Engineer: The surface this binder covers on chloramphenicol phosphotransferase consists mainly of two helical stretches and the loop between them. The binder is a 64-residue minibinder.

Target sequence: MVSAAAIGQVVLLNGVSSSGKSTLARQLLADFDTPWFHMGVDMFGAMRAEAQTHHLDEASLTEVLRRTRAGFHRAVRAMALTGNNIVMDHVLSEPWRLADLLTVMADVDVVFVGVHCDAAVLIEREVARGDRPVGTAAAQIAPTHNHGLYDVEVDTSADDVHECAARIREYLAHHPAPAVRAFHALRRRRR

Starting binder sequence: MSEEDFLKAFDALIKLAKENPSEDMSKKLAKGFELISKGMPPELRKAKKRELYWVAYGTPPPEE

Computed backbone of the complex, before any changes:
């Protein structure tokens, strides 16, 4: 069945910070024959007023960060519902994040991609960037990936960005049917 | 964090300490060690903390 406004597709890149998700997202956008959007959780954090965020106490900060991420999920859904295709760039290091996405994206075709990276490489990248405490990404590997189910998995410490992007594109080409996505199985686990 | 991932991350801390000797780097790496070593067996954590402090500071860590 074809509607006048087909719902767009979301390719969800899940991996810890510094795992190469943004570079992979940009590569995918360059590879696709039609315009896709890159929507990253860090982009949404960057929209928030820096000084007012910095001054928050721990409880207020936790709530503001939660609302920022929840808003990000809904913004991606809204873009998809108007027919846009999105590479979504996220860190699902807390269980509520994946849980919220499973609910929010129930009417959107989501291809769930695990973006892995060796802990040693993450440490080196964090030191080079200098924007986060050393070890932040490495400590989040387990909680980010422990749900254990993806449609596609790539490793940016093992393969270059072109190879990682090619694996994702190959999956998309060979699995057009949304009925068998990892998100369907993950929703069943929650029931 | 798995012990395997911890050991890989730890080896990176040691490498960086050797390649970038400075008080600022040593502080960042020691703080990073506390973050990545949470949940590791106590004897492993103690041994690796001692190794890092020797490389980064030339001294043993403070008493725990």
């Amino acid at each position: 069945m074809v509607s006048a406004a087909a719902i767009g597709q979301v390719v969800l890149l899940n991996g810890v910070s510094s795992s190469g998700k943004s570079t992979l997202a940009r590569q995918l956008l360059a590879d696709f024959d039609t315009p896709w959007f890159h929507m990253g959780v860090d982009m949404f954090g960057a929209m928030r007023a820096e000084a007012q965020t910095h001054h928050l106490d721990e409880a207020s900060l936790t709530e503001v960060l939660r609302r920022t991420r929840a808003g990000f999920h809904r913004a991606v859904r809204a873009m998809a519902l108007t027919g846009n295709n999105i590479v979504m760039d996220h860190v699902l290091s807390e269980p509520w994040r994946l849980a919220d996405l499973l609910t929010v994206m129930a009417d959107v075709d989501v291809v769930f991609v695990g973006v892995h990276c060796d802990a040693a490489v993450l440490i080196e990248r964090e030191v080079a960037r200098g924007d986060r405490p050393v070890g932040t990404a490495a400590a989040q590997i387990a909680p980010t990936h422990n749900h254990g189910l993806y449609d596609v998995e790539v490793d940016t410490s093992a393969d270059d960005v072109h190879e990682c992007a090619a694996r994702i594109r190959e999956y998309l080409a060979h699995h057009p049917a949304p009925a068998v996505r990892a998100f369907h199985a993950l929703r069943r686990r929650r029931r | 964090m798995s012990e395997e991932d911890f050991l890989k991350a730890f080896d990176a801390l040691i490498k960086l300490a050797k390649e970038n000797p400075s008080e600022d780097m040593s502080k960042k790496l020691a703080k990073g060690f506390e973050l990545i070593s949470k949940g590791m067996p106590p004897e492993l954590r103690k041994a690796k903390k001692r190794e890092l402090y020797w490389v980064a500071y030339g001294t043993p860590p403070p008493e725990e």

How do the two fit together?

Analyst: Every structure and binding effect here is a computed estimate, plausible but unmeasured. On the binder's first helix, A9, A12 and L13 surround target I123, with A12 also meeting target A120. Binder K8 and K15 form salt bridges with target D118 and E124, respectively. Target V127 lies against binder L16 and, from the second helix, M25. Further along that helix, L35 and I36 cover target G135, and L35 also reaches target A139. Binder M1 rests on target A138. This design is the first baseline, and any candidate that beats the baseline replaces it.

Engineer: Should the binder mutation D11A be considered a gain-of-binding variant?

Analyst: No, it is predicted to lose binding. Neither aspartate nor alanine at this first-helix position keeps in contact with the target. Binder I36 does lose its contact with target G135, which suggests an indirect effect. D11 stays.

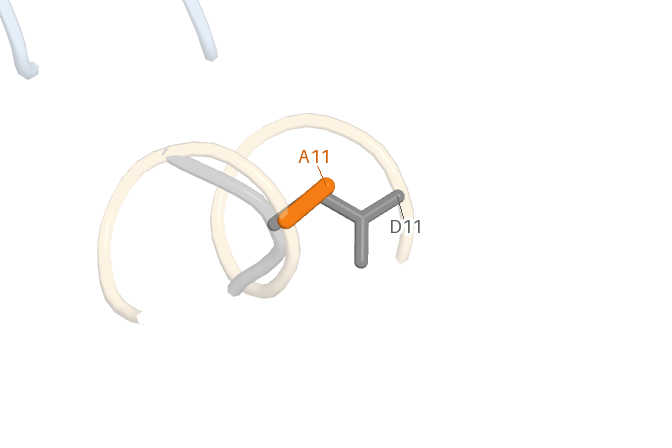
D11A, with the old side chain gray and the new one orange; target residues, blue in close-ups, are too distant to appear here. Here and below, any dashes link polar atoms that lie close in one sampled model; only those that persist from model to model count as bonds in the text.

Engineer: Does G32A reduce the binder's affinity for the target?

Analyst: Yes, predicted affinity decreases. Glycine in the second helix only grazes target V134, whereas alanine sits against it. The added methyl group may crowd the target's loop more than it fills a gap, so G32 stays.

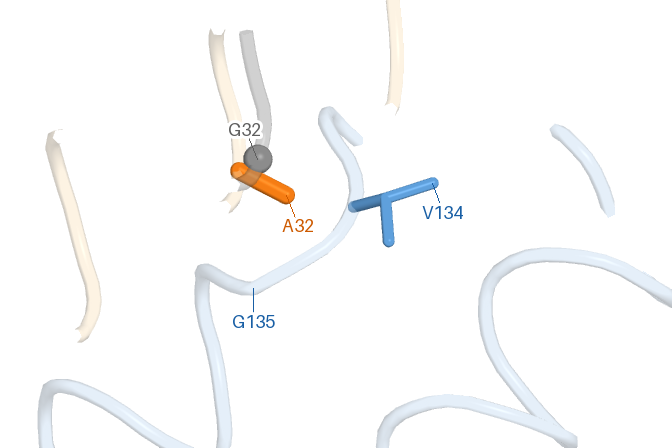
G32A beside target V134 and G135.

Engineer: Is binding lost with K15M?

Analyst: Yes, modelled binding declines sharply. Methionine removes the positive charge that pairs with target E124, and the candidate has no reliable bound arrangement. Losing the charge may contribute, but there are no new contacts to inspect. The baseline keeps K15.

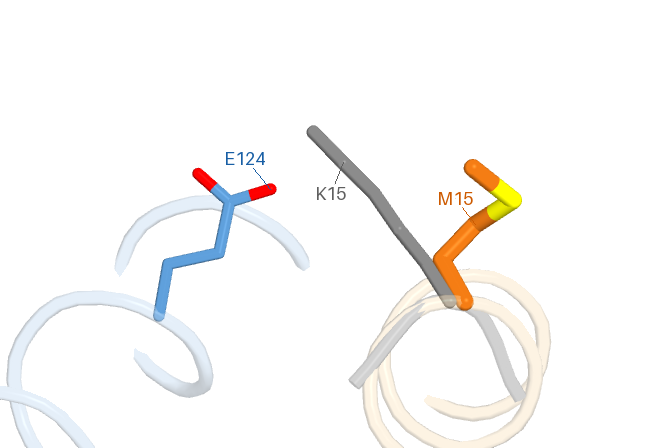
K15M beside target E124.

Engineer: Categorise L35I: affinity-enhancing, affinity-reducing, or affinity-neutral.

Analyst: Affinity-enhancing, by prediction. Leucine touches target G135 and A139, while isoleucine keeps only G135. Isoleucine branches closer to the backbone, and that shape may sit better against a glycine, which has no side chain. L35I enters the baseline.

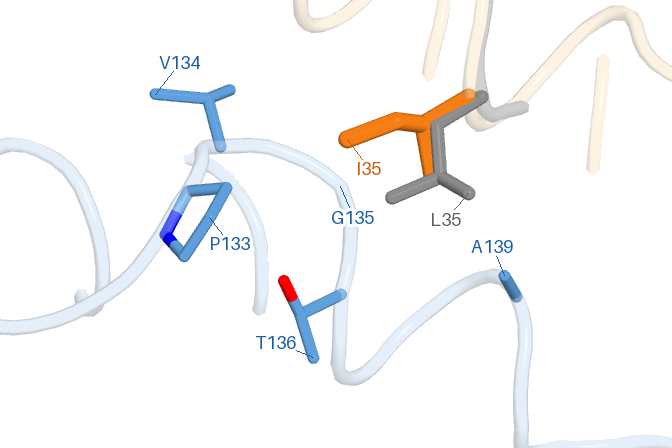
L35I with target P133 through T136 and A139.

Engineer: Tell me whether L13F improves affinity.

Analyst: No, computed affinity drops steeply. Phenylalanine keeps the contact with target I123 and adds V134, but binder M25 leaves target V127, and binder I35 trades target G135 for P133. The rigid ring probably disturbs how the second helix sits. The mutation is dropped.

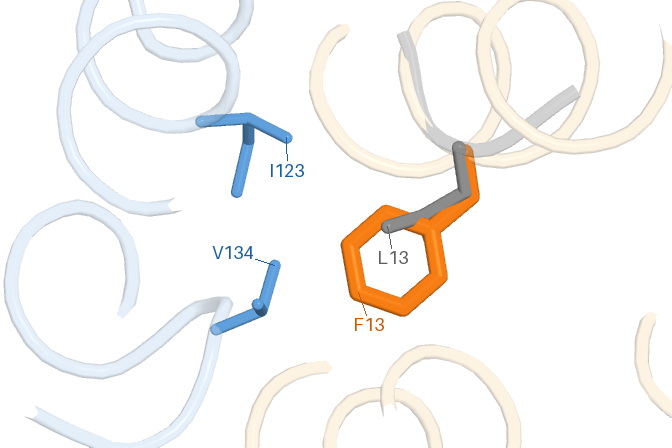
L13F with target I123 and V134.

Engineer: Does A12L count as a gain-of-binding variant?

Analyst: No, a large loss of binding is expected. Alanine nestles against target A120 and I123, and with leucine the binder cannot be placed with confidence. There is probably too little room between the helices for a larger side chain. A12 stays.

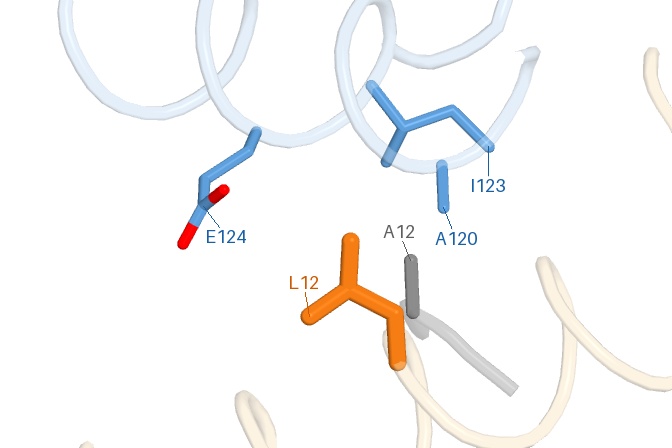
A12L with target A120, I123 and E124.

Engineer: Does L13M reduce affinity?

Analyst: No, predicted affinity increases. Methionine meets target I123 as leucine does, and its flexible, unbranched chain may fit better than either leucine or an aromatic ring. The gain comes even though binder K15 loses its salt bridge to target E124, so that bridge alone is unlikely to explain the K15M result. L13M joins L35I in the baseline.

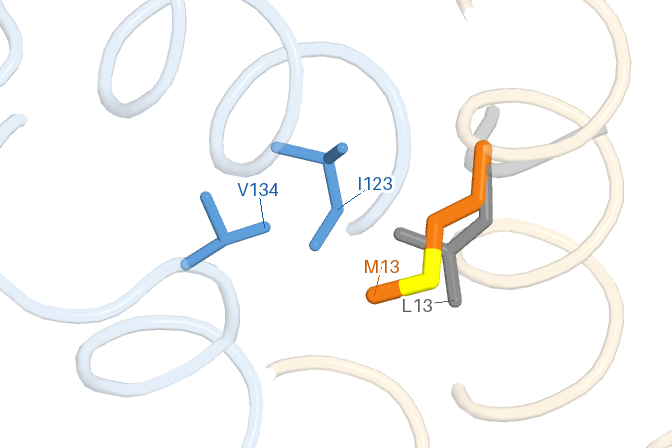
L13M with target I123 and V134.

Engineer: Is binding lost with M40L, K46R and W54L together?

Analyst: No, binding is predicted to strengthen. Binder position 40 lies in a loop, and 46 and 54 in the third helix. None holds a contact with the target before or after, so the contacts do not explain the gain, and no single mutation can take the credit. All three carry forward.

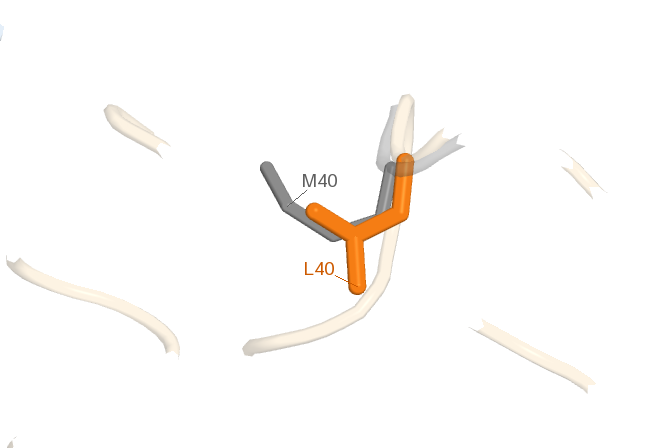
M40L, with no target residue near enough to draw.

Engineer: Is M25F affinity-enhancing, affinity-reducing, or affinity-neutral?

Analyst: Affinity-reducing, as modelled. Both side chains lean on target V127 from the second helix. Methionine may mould around the valine better than a flat ring can, though the unchanged contact leaves that open. M25 stays.

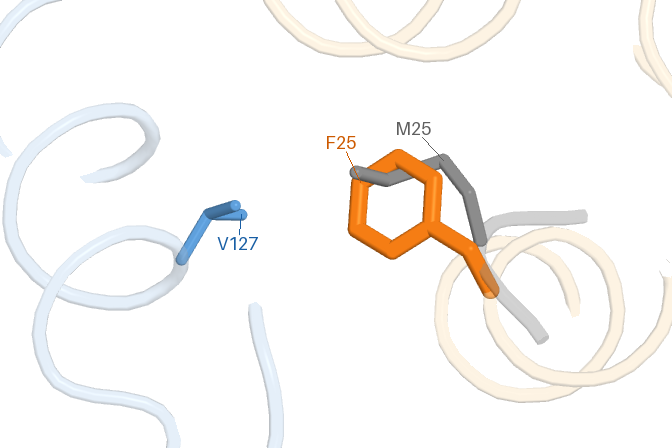
M25F beside target V127.

Engineer: Can you tell me whether combining M13L, A30V and L40M improves affinity?

Analyst: It does not; expected affinity drops. Binder position 13 still touches target I123, while 30, in the second helix, and 40 have no lasting target contact either way. The bridge from binder K15 to target E124 returns without rescuing the candidate. Undoing L13M plausibly contributes, given its earlier effect alone, but the other mutations may matter too. None is kept.

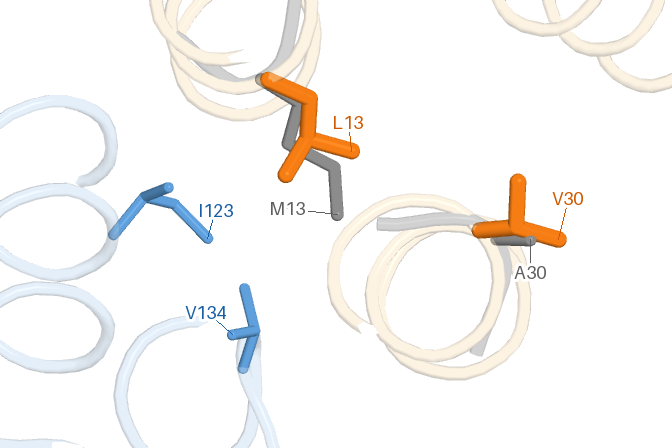
M13L and A30V with target I123 and V134.

Engineer: Should A9Y be considered a gain-of-binding variant?

Analyst: No, it loses heavily in predicted binding. The first-helix alanine sits directly against target I123, and the tyrosine candidate yields no dependable complex. A bulky ring here likely holds the two surfaces apart. A9 stays.

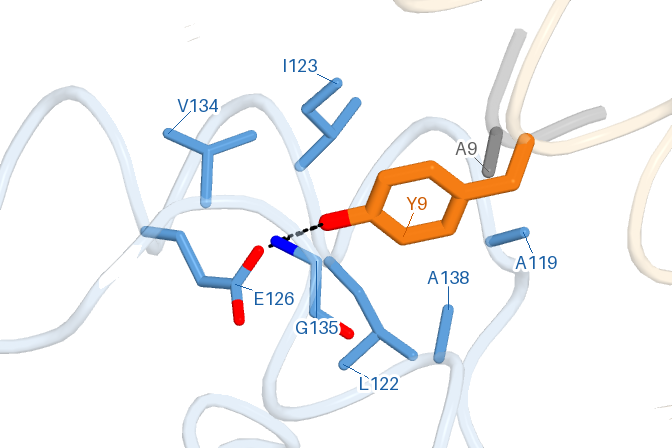
A9Y among target residues including A119, I123, V134 and A138.

Engineer: Does I35Y reduce affinity?

Analyst: Yes, computed affinity decreases. Isoleucine rests on target G135, whereas tyrosine only skims target V134, G135, T136 and A139. The ring apparently finds no snug seat on this stretch. The baseline keeps I35.

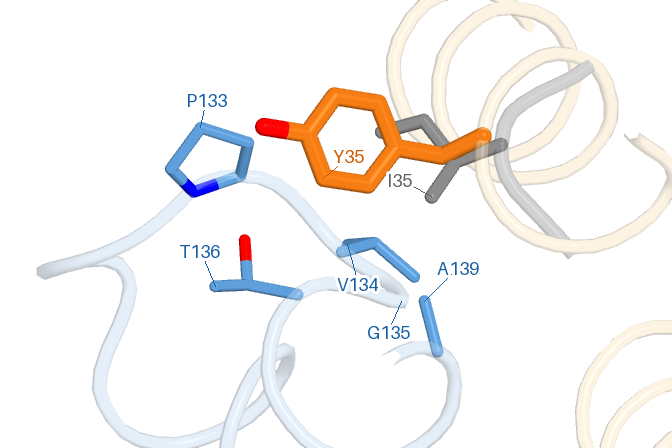
I35Y with target P133 through T136 and A139.

Engineer: Is binding lost with I35V?

Analyst: Yes, modelled binding declines. Valine retains both the contact with target G135 and the branch near the backbone, but it is a carbon shorter. Taken with leucine and tyrosine, this suggests that both reach and shape matter here. I35 stays.

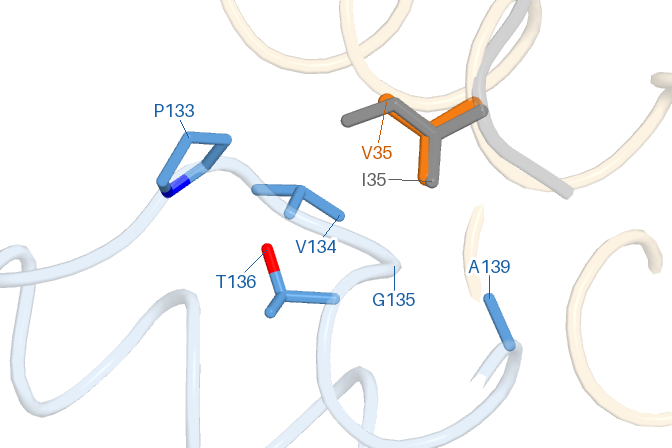
I35V with target P133 through T136 and A139.

Engineer: Categorise K8I: does it enhance affinity, reduce it, or leave it alone?

Analyst: It reduces predicted affinity. This first-helix position gives up its salt bridge with target D118 for nonpolar contacts with target A119 and A120. Those small alanines seem to offer too little to replace the charge pair. K8 stays.

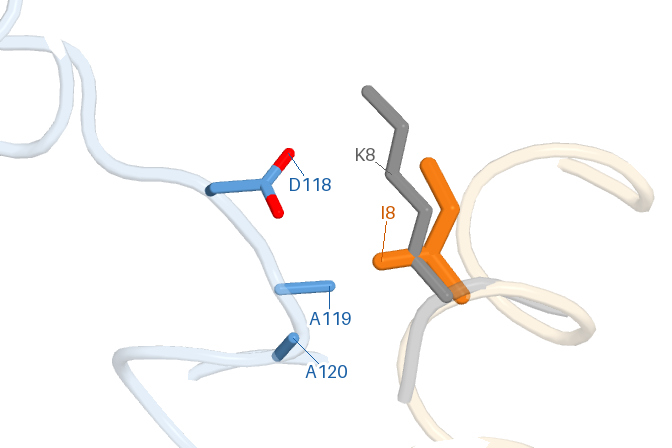
K8I with target D118, A119 and A120.

Engineer: Tell me whether K15Y improves affinity.

Analyst: No, affinity is expected to drop. In this baseline the lysine only brushes target E124, and tyrosine has no consistent target partner. A positive charge near the glutamate may help even without a salt bridge, which would also fit K15M. K15 stays.

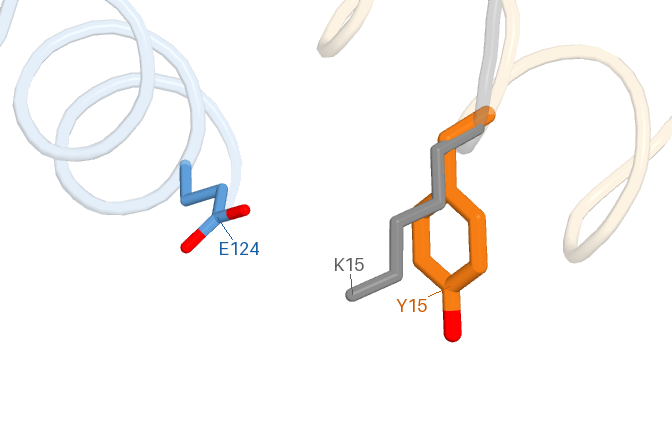
K15Y beside target E124.

Engineer: Is the candidate with D5E, I35E and L40M a gain-of-binding variant?

Analyst: No, it shows a large computed loss of binding. In the baseline, D5 on the first helix lightly touches target A119 and I141, I35 covers target G135, and L40 has no stable target contact. The candidate's placement is uncertain. Putting a charge at the nonpolar contact of position 35 is a plausible cause, but the effects cannot be separated. The baseline stands.

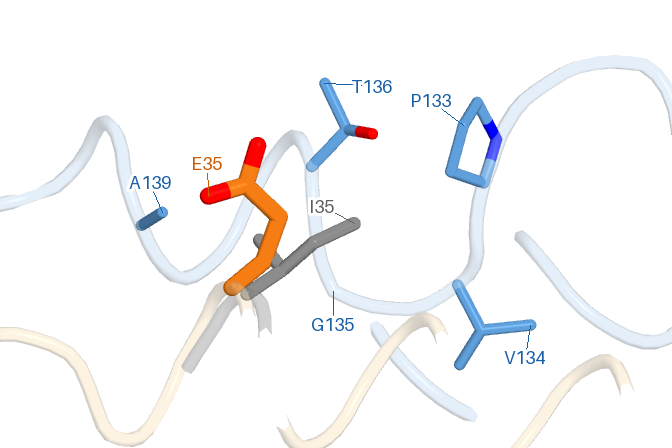
I35E with target P133 through T136 and A139.

Engineer: Do K8Y, M13G and K28Q together reduce affinity?

Analyst: Yes, predicted affinity decreases greatly, and no trustworthy bound structure emerges. The mutations remove the lysine paired with target D118, the methionine against target I123, and a second-helix lysine that grazes target V134. Glycine can also destabilise a helix. Any of these could contribute, and none carries forward.

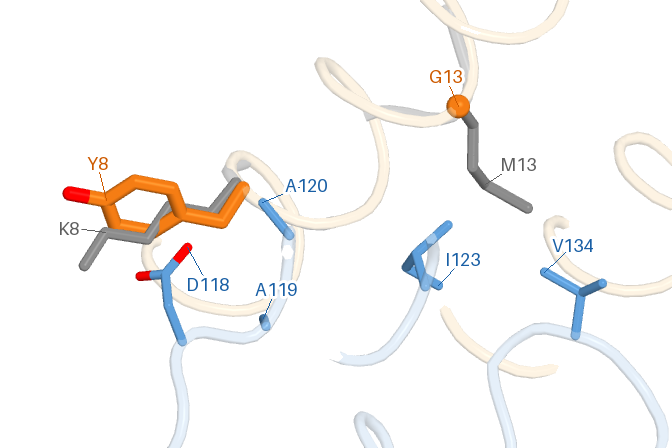
K8Y and M13G laid onto the baseline's pose, with target D118, A119, A120, I123 and V134.

Engineer: Is binding lost with A12S?

Analyst: Yes, modelled binding declines. Serine keeps alanine's contacts with target A120 and I123 and adds a hydrogen bond to the backbone of A120. That bond may not repay the cost of stripping water from a hydroxyl and fitting it into a tight, nonpolar spot. A12 stays.

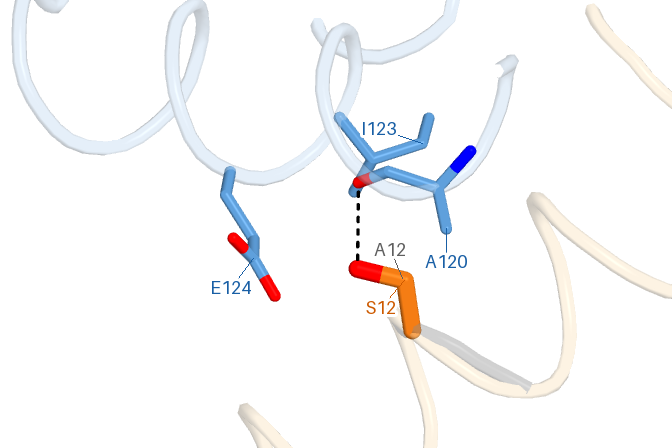
A12S with target A120, I123 and E124.

Engineer: Which design comes out best overall?

Analyst: The one carrying L13M, L35I, M40L, K46R and W54L. It is predicted to bind far better than the starting design, and its interface is modelled with confidence.

Final binder sequence: MSEEDFLKAFDAMIKLAKENPSEDMSKKLAKGFEIISKGLPPELRRAKKRELYLVAYGTPPPEE

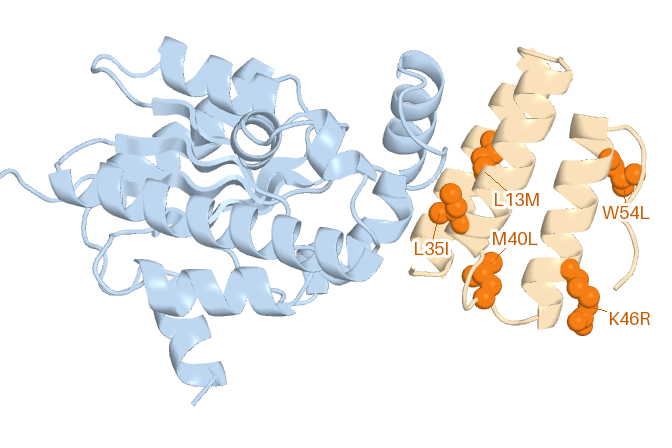
The final complex, with the target pale blue, the binder pale orange, and side chains that differ from the start as orange spheres.

Engineer: What does this target want from a binder?

Analyst: The predictions favor a close, nonpolar fit around target I123, with alanines at binder positions 9 and 12 and a flexible methionine at 13. Binder L16 and M25 cover target V127. Along the target's loop, they favor glycine at binder position 32 and isoleucine at 35, which shares target G135 with binder I36. Binder M1 meets target A138, though like L16 and I36 it is never varied.

They also favor lysine at binder position 8, paired with target D118, and at 15, near target E124. Binder L40, R46 and L54 are favored as a group, for reasons the contacts do not reveal.

What the predictions discourage in the binder is bulk at 9 or 12, serine at 12, aromatic rings at 13, 25 or 35, shortening 35 to valine, and replacing K8, D11 or K15 with uncharged side chains. An extra contact or hydrogen bond is not enough by itself: on this surface, modelled binding seems to depend more on how well each side chain fits its space.